# Designing a minibinder against a Paenibacillus alpha/beta hydrolase

Target, an alpha/beta hydrolase from Paenibacillus (possibly a single domain): MVSMSSRMVEIADFPSVNLGNTRSLYVYLPPSYHVNTEKRYAVLYMHDGQHVFSADVTGESWEMHETADRLVSEGRMEEIIIVGIATVPHQRLNEYFHDNPRMHEVTDPPFAGEQYEAFIIEEVMPYMNATFRTLQGPEHTAMMGSSAGGIVTYNIGFRRPEIFGSPFS

Starting minibinder: MKNKLKVYRKGEEIVFILIRNGKVYVVKFRADEKGIIIPDMLPPKDLDLEGYEEVDDLEELLADVKDEEVKEKYKKIYEKYKELVKQ

The predicted pose of the binder on its target:
Amino acid sequence: MVSMSSRMVEIADFPSVNLGNTRSLYVYLPPSYHVNTEKRYAVLYMHDGQHVFSADVTGESWEMHETADRLVSEGRMEEIIIVGIATVPHQRLNEYFHDNPRMHEVTDPPFAGEQYEAFIIEEVMPYMNATFRTLQGPEHTAMMGSSAGGIVTYNIGFRRPEIFGSPFS
Amino acid sequence: MKNKLKVYRKGEEIVFILIRNGKVYVVKFRADEKGIIIPDMLPPKDLDLEGYEEVDDLEELLADVKDEEVKEKYKKIYEKYKELVKQ
Repeated sequence: MVSMSSRMVEIADFPSVNLGNTRSLYVYLPPSYHVNTEKRYAVLYMHDGQHVFSADVTGESWEMHETADRLVSEGRMEEIIIVGIATVPHQRLNEYFHDNPRMHEVTDPPFAGEQYEAFIIEEVMPYMNATFRTLQGPEHTAMMGSSAGGIVTYNIGFRRPEIFGSPFS
Repeated sequence: MKNKLKVYRKGEEIVFILIRNGKVYVVKFRADEKGIIIPDMLPPKDLDLEGYEEVDDLEELLADVKDEEVKEKYKKIYEKYKELVKQ
């Protein structure tokens, strides 16, 4: 096998009817994607997509594409597709919190977590499944995030275990 | 205001106009040279339908799409947008 490399694709200004805004999706395609045209891949959806693959405004970057490439080459991870869902300026906390009575007592609305959940399930996932070679079903679909992204990950995972069931471990 | 999807085509280019929860959305679609379907959301006032025709079904929508892989992707995207406007 000759050298294979992963690819990054940016889908700029991806539309949302659930949220009424646009944002980038950053798609990591594993090294075999363009060589093995019949293979399908489990999908990891990551919040804060602008930080997953490139430096943020503070110069910090997690370089997830390099980490994924390395772990796969070492046999420690199966090849997967990773979808970084970018934030929209000034709307991250609104979108990352679900509406519930307890939150109304702690901080001010609006809470758009339910609309953000619907955006992922009704708009992002169907687009990814239509456009890319994904495996579908809870055993092939995972979500990840940190800080407020971890909160929205927990809330969506608890509410929709029939959609997000794969640990990717 | 009732949710609605109107669909237009011009050759292999496709436009959806969605009315959902009282708001109007316009999304144009094209396939790039690698077969990735690229959406482009426009303000309704910027939409130019010159040369487009409104179509009522999937067969007519895809009539001029030559690449079978792209045709299948458009079919799935069309079904997604129909679901988004269901009542």

All structures and changes in binding described here are computed predictions, and none has been checked by measurement.

## 1. I38V

Q: What does I38V, in the binder's fourth strand, do to the starting design?

A: It is predicted to weaken binding greatly. I38 only grazes target I11, and the valine variant cannot be placed reliably on the target. So light a contact hardly explains the loss; the missing carbon may matter to the binder's own packing.

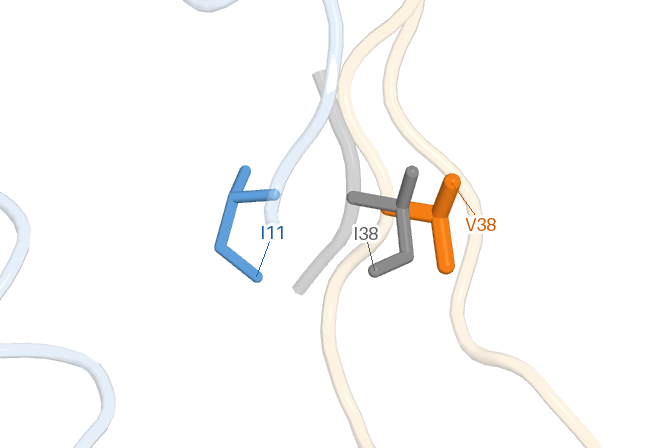
I38V overlaid on the earlier pose near target I11, with the old side chain gray, the new one orange and target residues blue. Only one of the repeated predictions is pictured each time, with dashes for its possible hydrogen bonds; the discussion ignores those that don't recur across predictions.

## 2. I37D + K76R

Q: How does I37D + K76R, in the fourth strand and second helix, compare with the start?

A: It is a much poorer predicted binder, with no dependable pose. Originally, I37 makes a backbone hydrogen bond to target Y127, and K76 rests against target A130. Arginine keeps the positive charge, whereas aspartate is charged and suits strands poorly. I37D is the likelier cause, but neither mutation is tested alone.

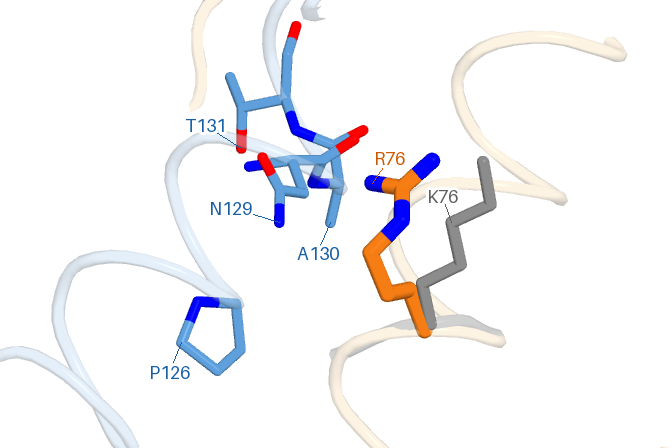
K76R overlaid on the earlier pose, with target P126, N129, A130 and T131.

## 3. V27T

Q: What follows from V27T, in the third strand?

A: Predicted binding weakens sharply. V27 lies against target P15, and the variant's position on the target is uncertain. Threonine has nearly the same shape but replaces a methyl with a hydroxyl, which suggests that this spot beside the proline ring needs a nonpolar group.

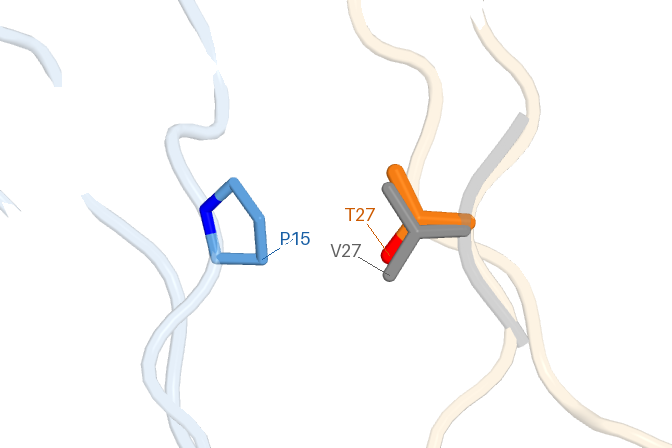
V27T overlaid on the earlier pose beside target P15.

## 4. K76M + Y81F

Q: How does the second helix respond to K76M + Y81F?

A: The pair is predicted to weaken binding severely. Beforehand, K76 meets target A130 and Y81 brushes target P15; afterwards, no reliable complex emerges. One mutation removes a charge and the other a hydroxyl, and their effects cannot be separated.

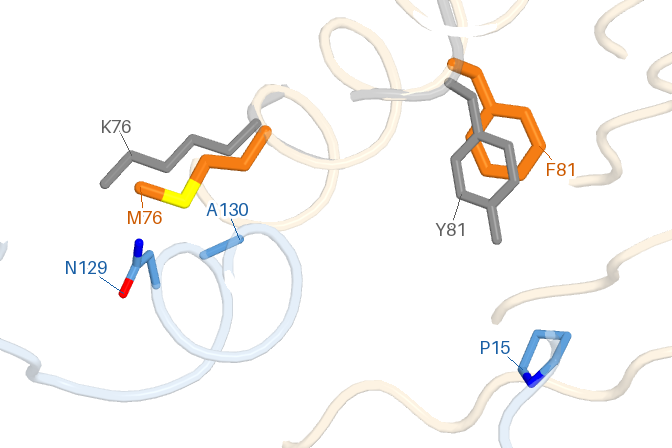
K76M + Y81F overlaid on the earlier pose, with target P15, N129 and A130.

## 5. D40T

Q: What is the effect of D40T, in the fourth strand?

A: It is predicted to strengthen binding greatly, and this variant becomes the best design so far. Neither residue keeps a lasting contact with the target, so contacts do not explain the gain. Removing a negative charge near target D13 may ease repulsion, and threonine's branched side chain may steady the strand.

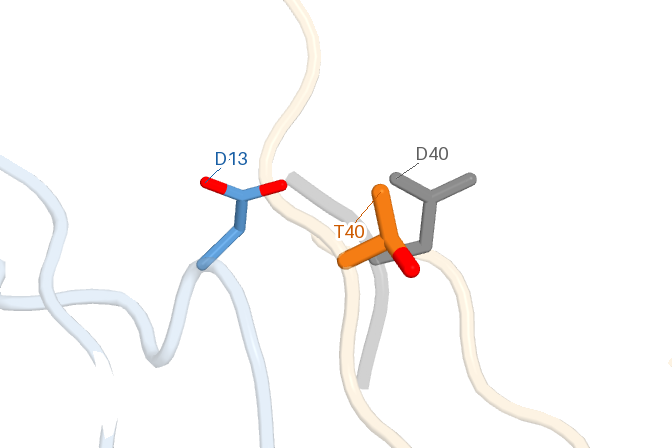
D40T with target D13.

## 6. Y25L + T40Y

Q: With T40 in place, how does Y25L + T40Y fare?

A: This variant is a far poorer predicted binder, so T40 stays. In the best design so far, the third strand's Y25 leans on target V17, while T40 has no regular partner. The variant gives no trustworthy pose. Leucine may cover V17 less well than a ring, or tyrosine may be too bulky at 40.

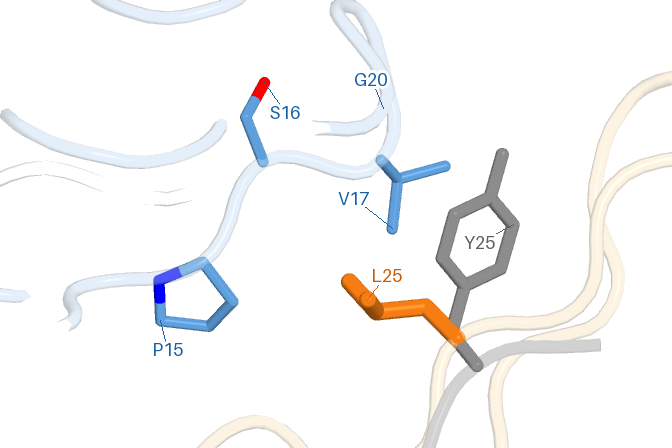
Y25L with target P15, S16, V17 and G20.

## 7. L84R

Q: What does L84R, late in the second helix, do to the D40T design?

A: A large weakening of binding is predicted. L84 sits against target V17 and E123, and with arginine the binder finds no clear placement. Although arginine could in principle pair with the glutamate, the result suggests that leucine's compact, nonpolar shape matters more.

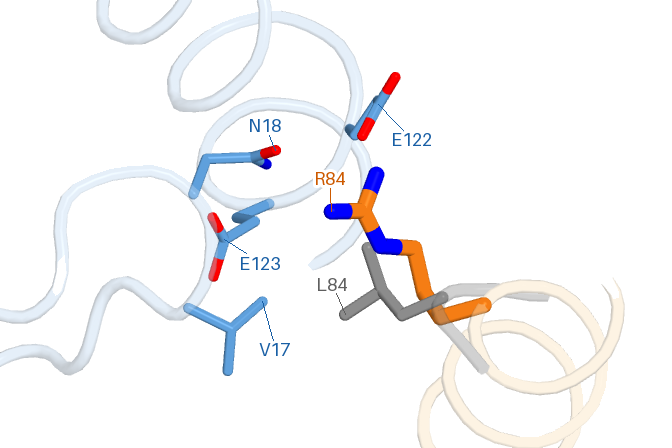
L84R overlaid on the earlier pose, with target V17, N18, E122 and E123.

## 8. K34I + I36F

Q: How does K34I + I36F, in a loop and the adjoining fourth strand, compare with the D40T design?

A: It is predicted to weaken binding markedly. K34 lies against target R7, which shares its charge, and I36 nestles among target V9, T131 and F132. The variant has no credible pose. Phenylalanine may overfill the space that I36 occupies, though isoleucine in the loop could also be responsible.

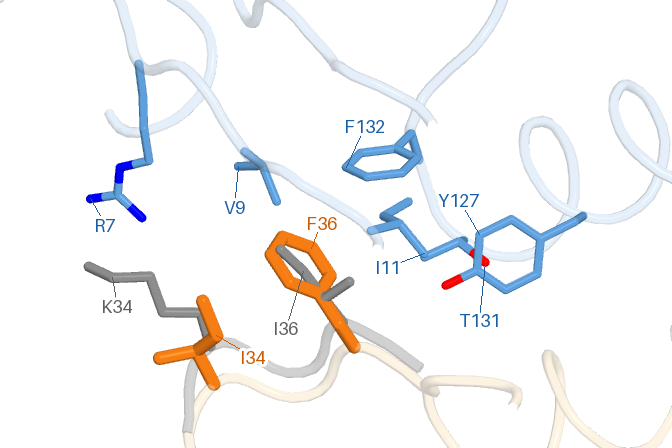
K34I + I36F with target R7, V9, I11, Y127, T131 and F132.

## 9. V27P

Q: What happens with V27P?

A: The result is a much poorer predicted binder. Valine's contact with target P15 gives way to an unresolved pose. Proline is nonpolar, but it lacks a backbone NH and probably distorts the third strand. Together with V27T, this suggests that the position needs both a nonpolar surface and regular strand geometry.

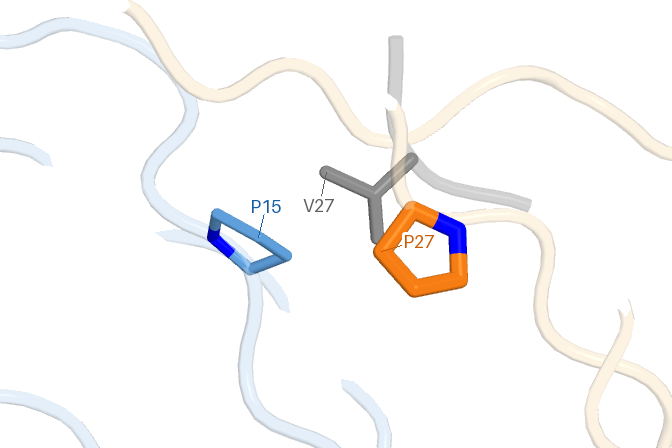
V27P beside target P15.

## 10. Y25F + K34E

Q: What does Y25F + K34E do to the D40T design?

A: It is predicted to strengthen binding, and both mutations join the best design so far. F25 lies on target V17 as tyrosine did, so that contact needs no hydroxyl. E34 replaces the like-charge encounter with target R7 by a salt bridge. Elsewhere, binder L84 loses touch with V17. Relief of repulsion is a plausible reason for the gain, but neither mutation is isolated.

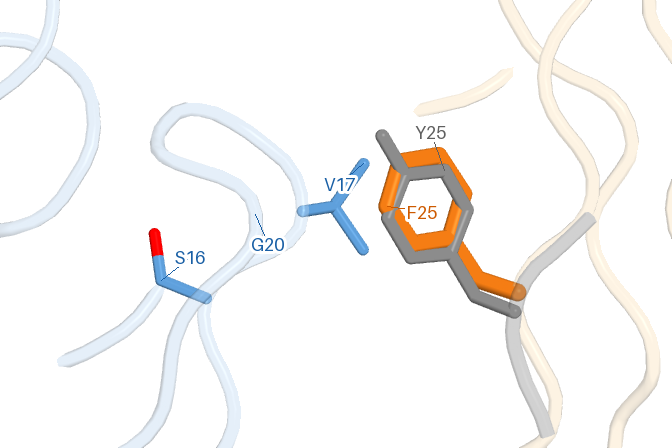
Y25F with target S16, V17 and G20.

## 11. R20W

Q: How does R20W, in the second strand, affect the design carrying F25, E34 and T40?

A: Predicted binding becomes far weaker, and the pose is left in doubt. R20 touches target V17, hydrogen-bonds to target N18 and forms a salt bridge with target E122. Tryptophan offers a nonpolar surface but lacks the charge and flexible reach that probably let arginine serve these different partners.

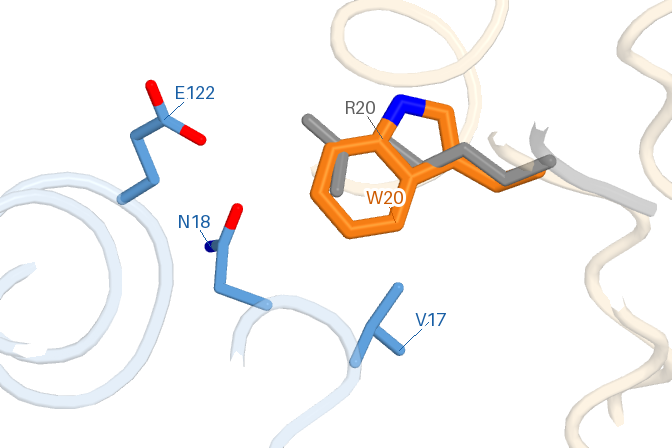
R20W overlaid on the earlier pose, with target V17, N18 and E122.

## 12. K80N

Q: What comes of K80N, in the second helix?

A: This variant is a better predicted binder and takes over as the best design so far. Lysine rests on target P126. Asparagine keeps that contact and adds a hydrogen bond to the backbone of target E122. A short, neutral, polar side chain seems to fit well against this target helix.

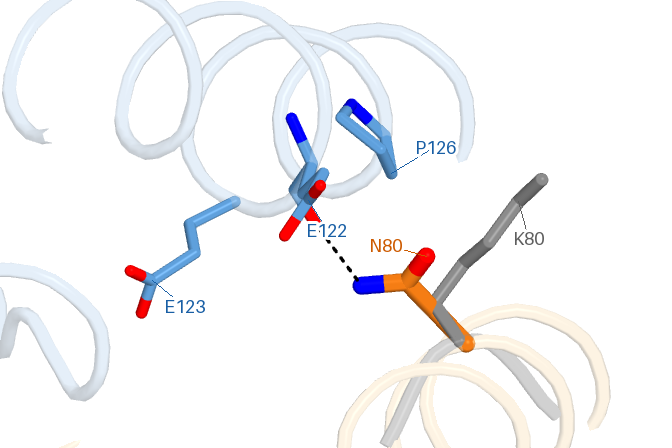
K80N with target E122, E123 and P126.

## 13. N80S

Q: How does N80S compare with the asparagine design?

A: Predicted binding is essentially unchanged, and N80 is retained. Serine still touches target P126 but loses the hydrogen bond to E122, while binder L84 regains contact with target V17. Either these changes offset each other, or being small and neutral matters more here than the hydrogen bond.

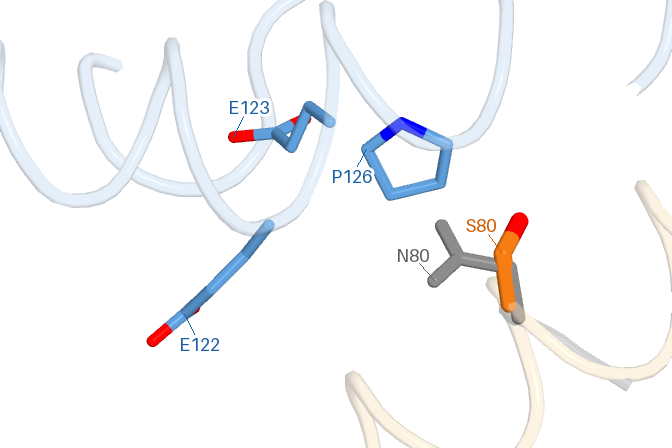
N80S with target E122, E123 and P126.

## 14. E34Q

Q: What does E34Q do to the best design so far?

A: It is about an equal predicted binder, so E34 stays. The salt bridge with target R7 disappears, and glutamine only skims target R7 and H34. The bridge therefore appears dispensable. Any benefit from the earlier K34E may have come mostly from removing lysine's positive charge.

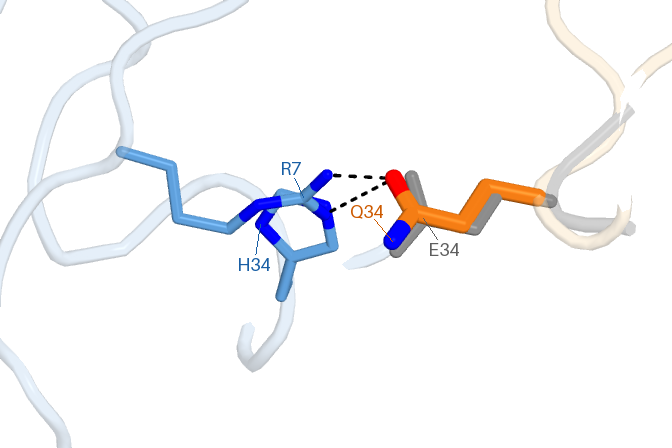
Binder mutation E34Q with target R7 and H34.

## 15. R20Q + N80D

Q: What is the outcome of R20Q + N80D?

A: Together they are predicted to weaken binding substantially, leaving no convincing pose. In the best design so far, R20 contacts target V17 and hydrogen-bonds to N18, though its salt bridge is no longer seen. N80 meets target P126 and the E122 backbone. Glutamine may fall short of arginine's partners, and aspartate brings negative charge near target E122 and E123. Either could account for the loss.

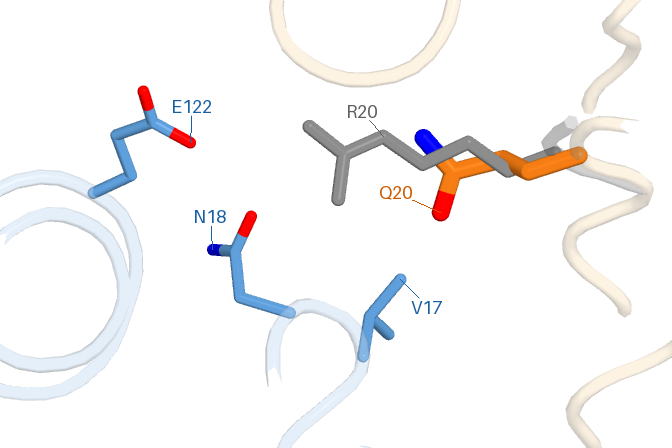
R20Q overlaid on the earlier pose, with target V17, N18 and E122.

## 16. K73R

Q: How does K73R, in the second helix, change things?

A: It makes no appreciable difference to predicted binding, and K73 is kept. Both residues lie along target A130 and T131 and hydrogen-bond to the T131 backbone. A long side chain ending in a positively charged donor seems to serve in either form.

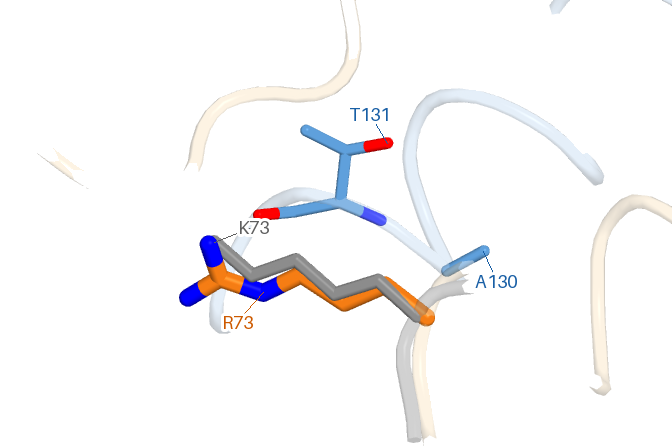
K73R with target A130 and T131.

## 17. E34P

Q: What does E34P do in the loop?

A: It makes a far poorer predicted binder. The salt bridge with target R7 goes, proline finds no stable partner, and the binder shifts on the target. R20 loses its hydrogen bond to target N18, and I36 parts from target V9 and T131. Since glutamine does without the bridge, proline's rigid backbone is the likelier cause.

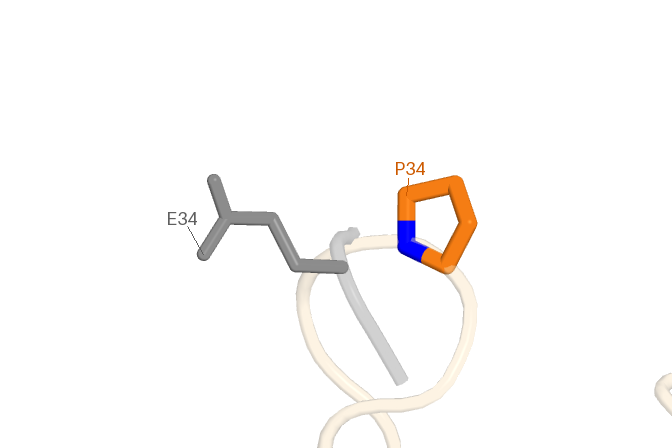
E34P, with the old binder overlaid on the new pose and no target residue near enough to show.

## 18. N80E

Q: How does N80E compare with the best design so far?

A: It is predicted to weaken binding, so N80 remains. Glutamate keeps the contact with target P126 but not the hydrogen bond to the E122 backbone. Serine lacks that bond too without a net penalty, which points instead to glutamate's length or its negative charge near target E122 and E123.

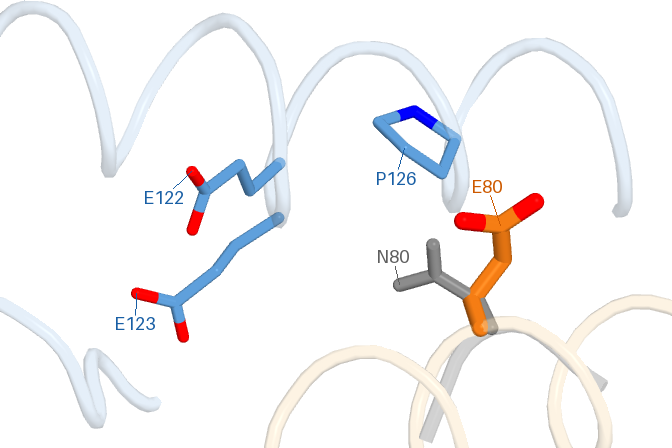
N80E with target E122, E123 and P126.

## The final design

The best design overall comes from variant 12 and carries Y25F + K34E + D40T + K80N. It is a far better predicted binder than the start, and its interface is modelled with confidence.

Final sequence: MKNKLKVYRKGEEIVFILIRNGKVFVVKFRADEEGIIIPTMLPPKDLDLEGYEEVDDLEELLADVKDEEVKEKYKKIYENYKELVKQ

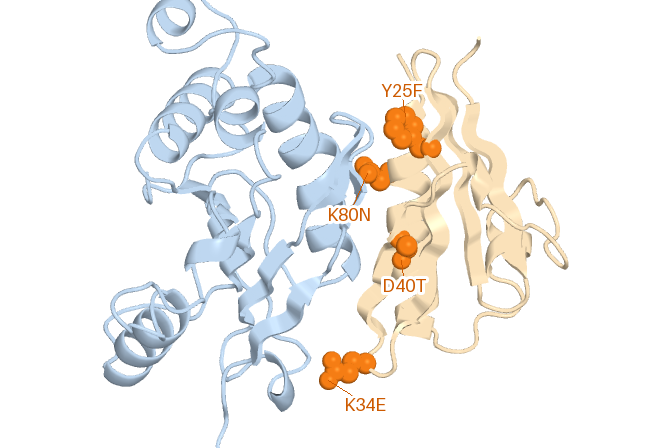
The whole final complex, with the target pale blue, the binder pale orange and side chains that differ from the start as orange spheres.

## What this target wants

The predictions favor nonpolar cover for the target's stretch from V9 to V17. Binder V27 meets P15, an aromatic ring at 25 meets V17, and I36 fits among V9, T131 and F132. P39 and M41, never varied, extend this cover around P15, while I37 makes a backbone hydrogen bond to Y127. Arginine is favored at binder position 20, where it reaches V17 and N18.

Along the target helix from E122 to T131, the predictions favor lysine or arginine at binder position 73, a small neutral residue such as asparagine or serine at 80, and leucine at 84. K76 rests on A130, though its own contribution is never isolated. Away from the main packing, they favor threonine over aspartate at 40, isoleucine over valine at 38, and glutamate or glutamine at 34, facing target R7.

They disfavor proline at 27 or 34, threonine at 27, tryptophan at 20, glutamate at 80 and arginine at 84. Even conservative mutations deserve care, since removing one carbon at 38 is predicted to weaken binding greatly.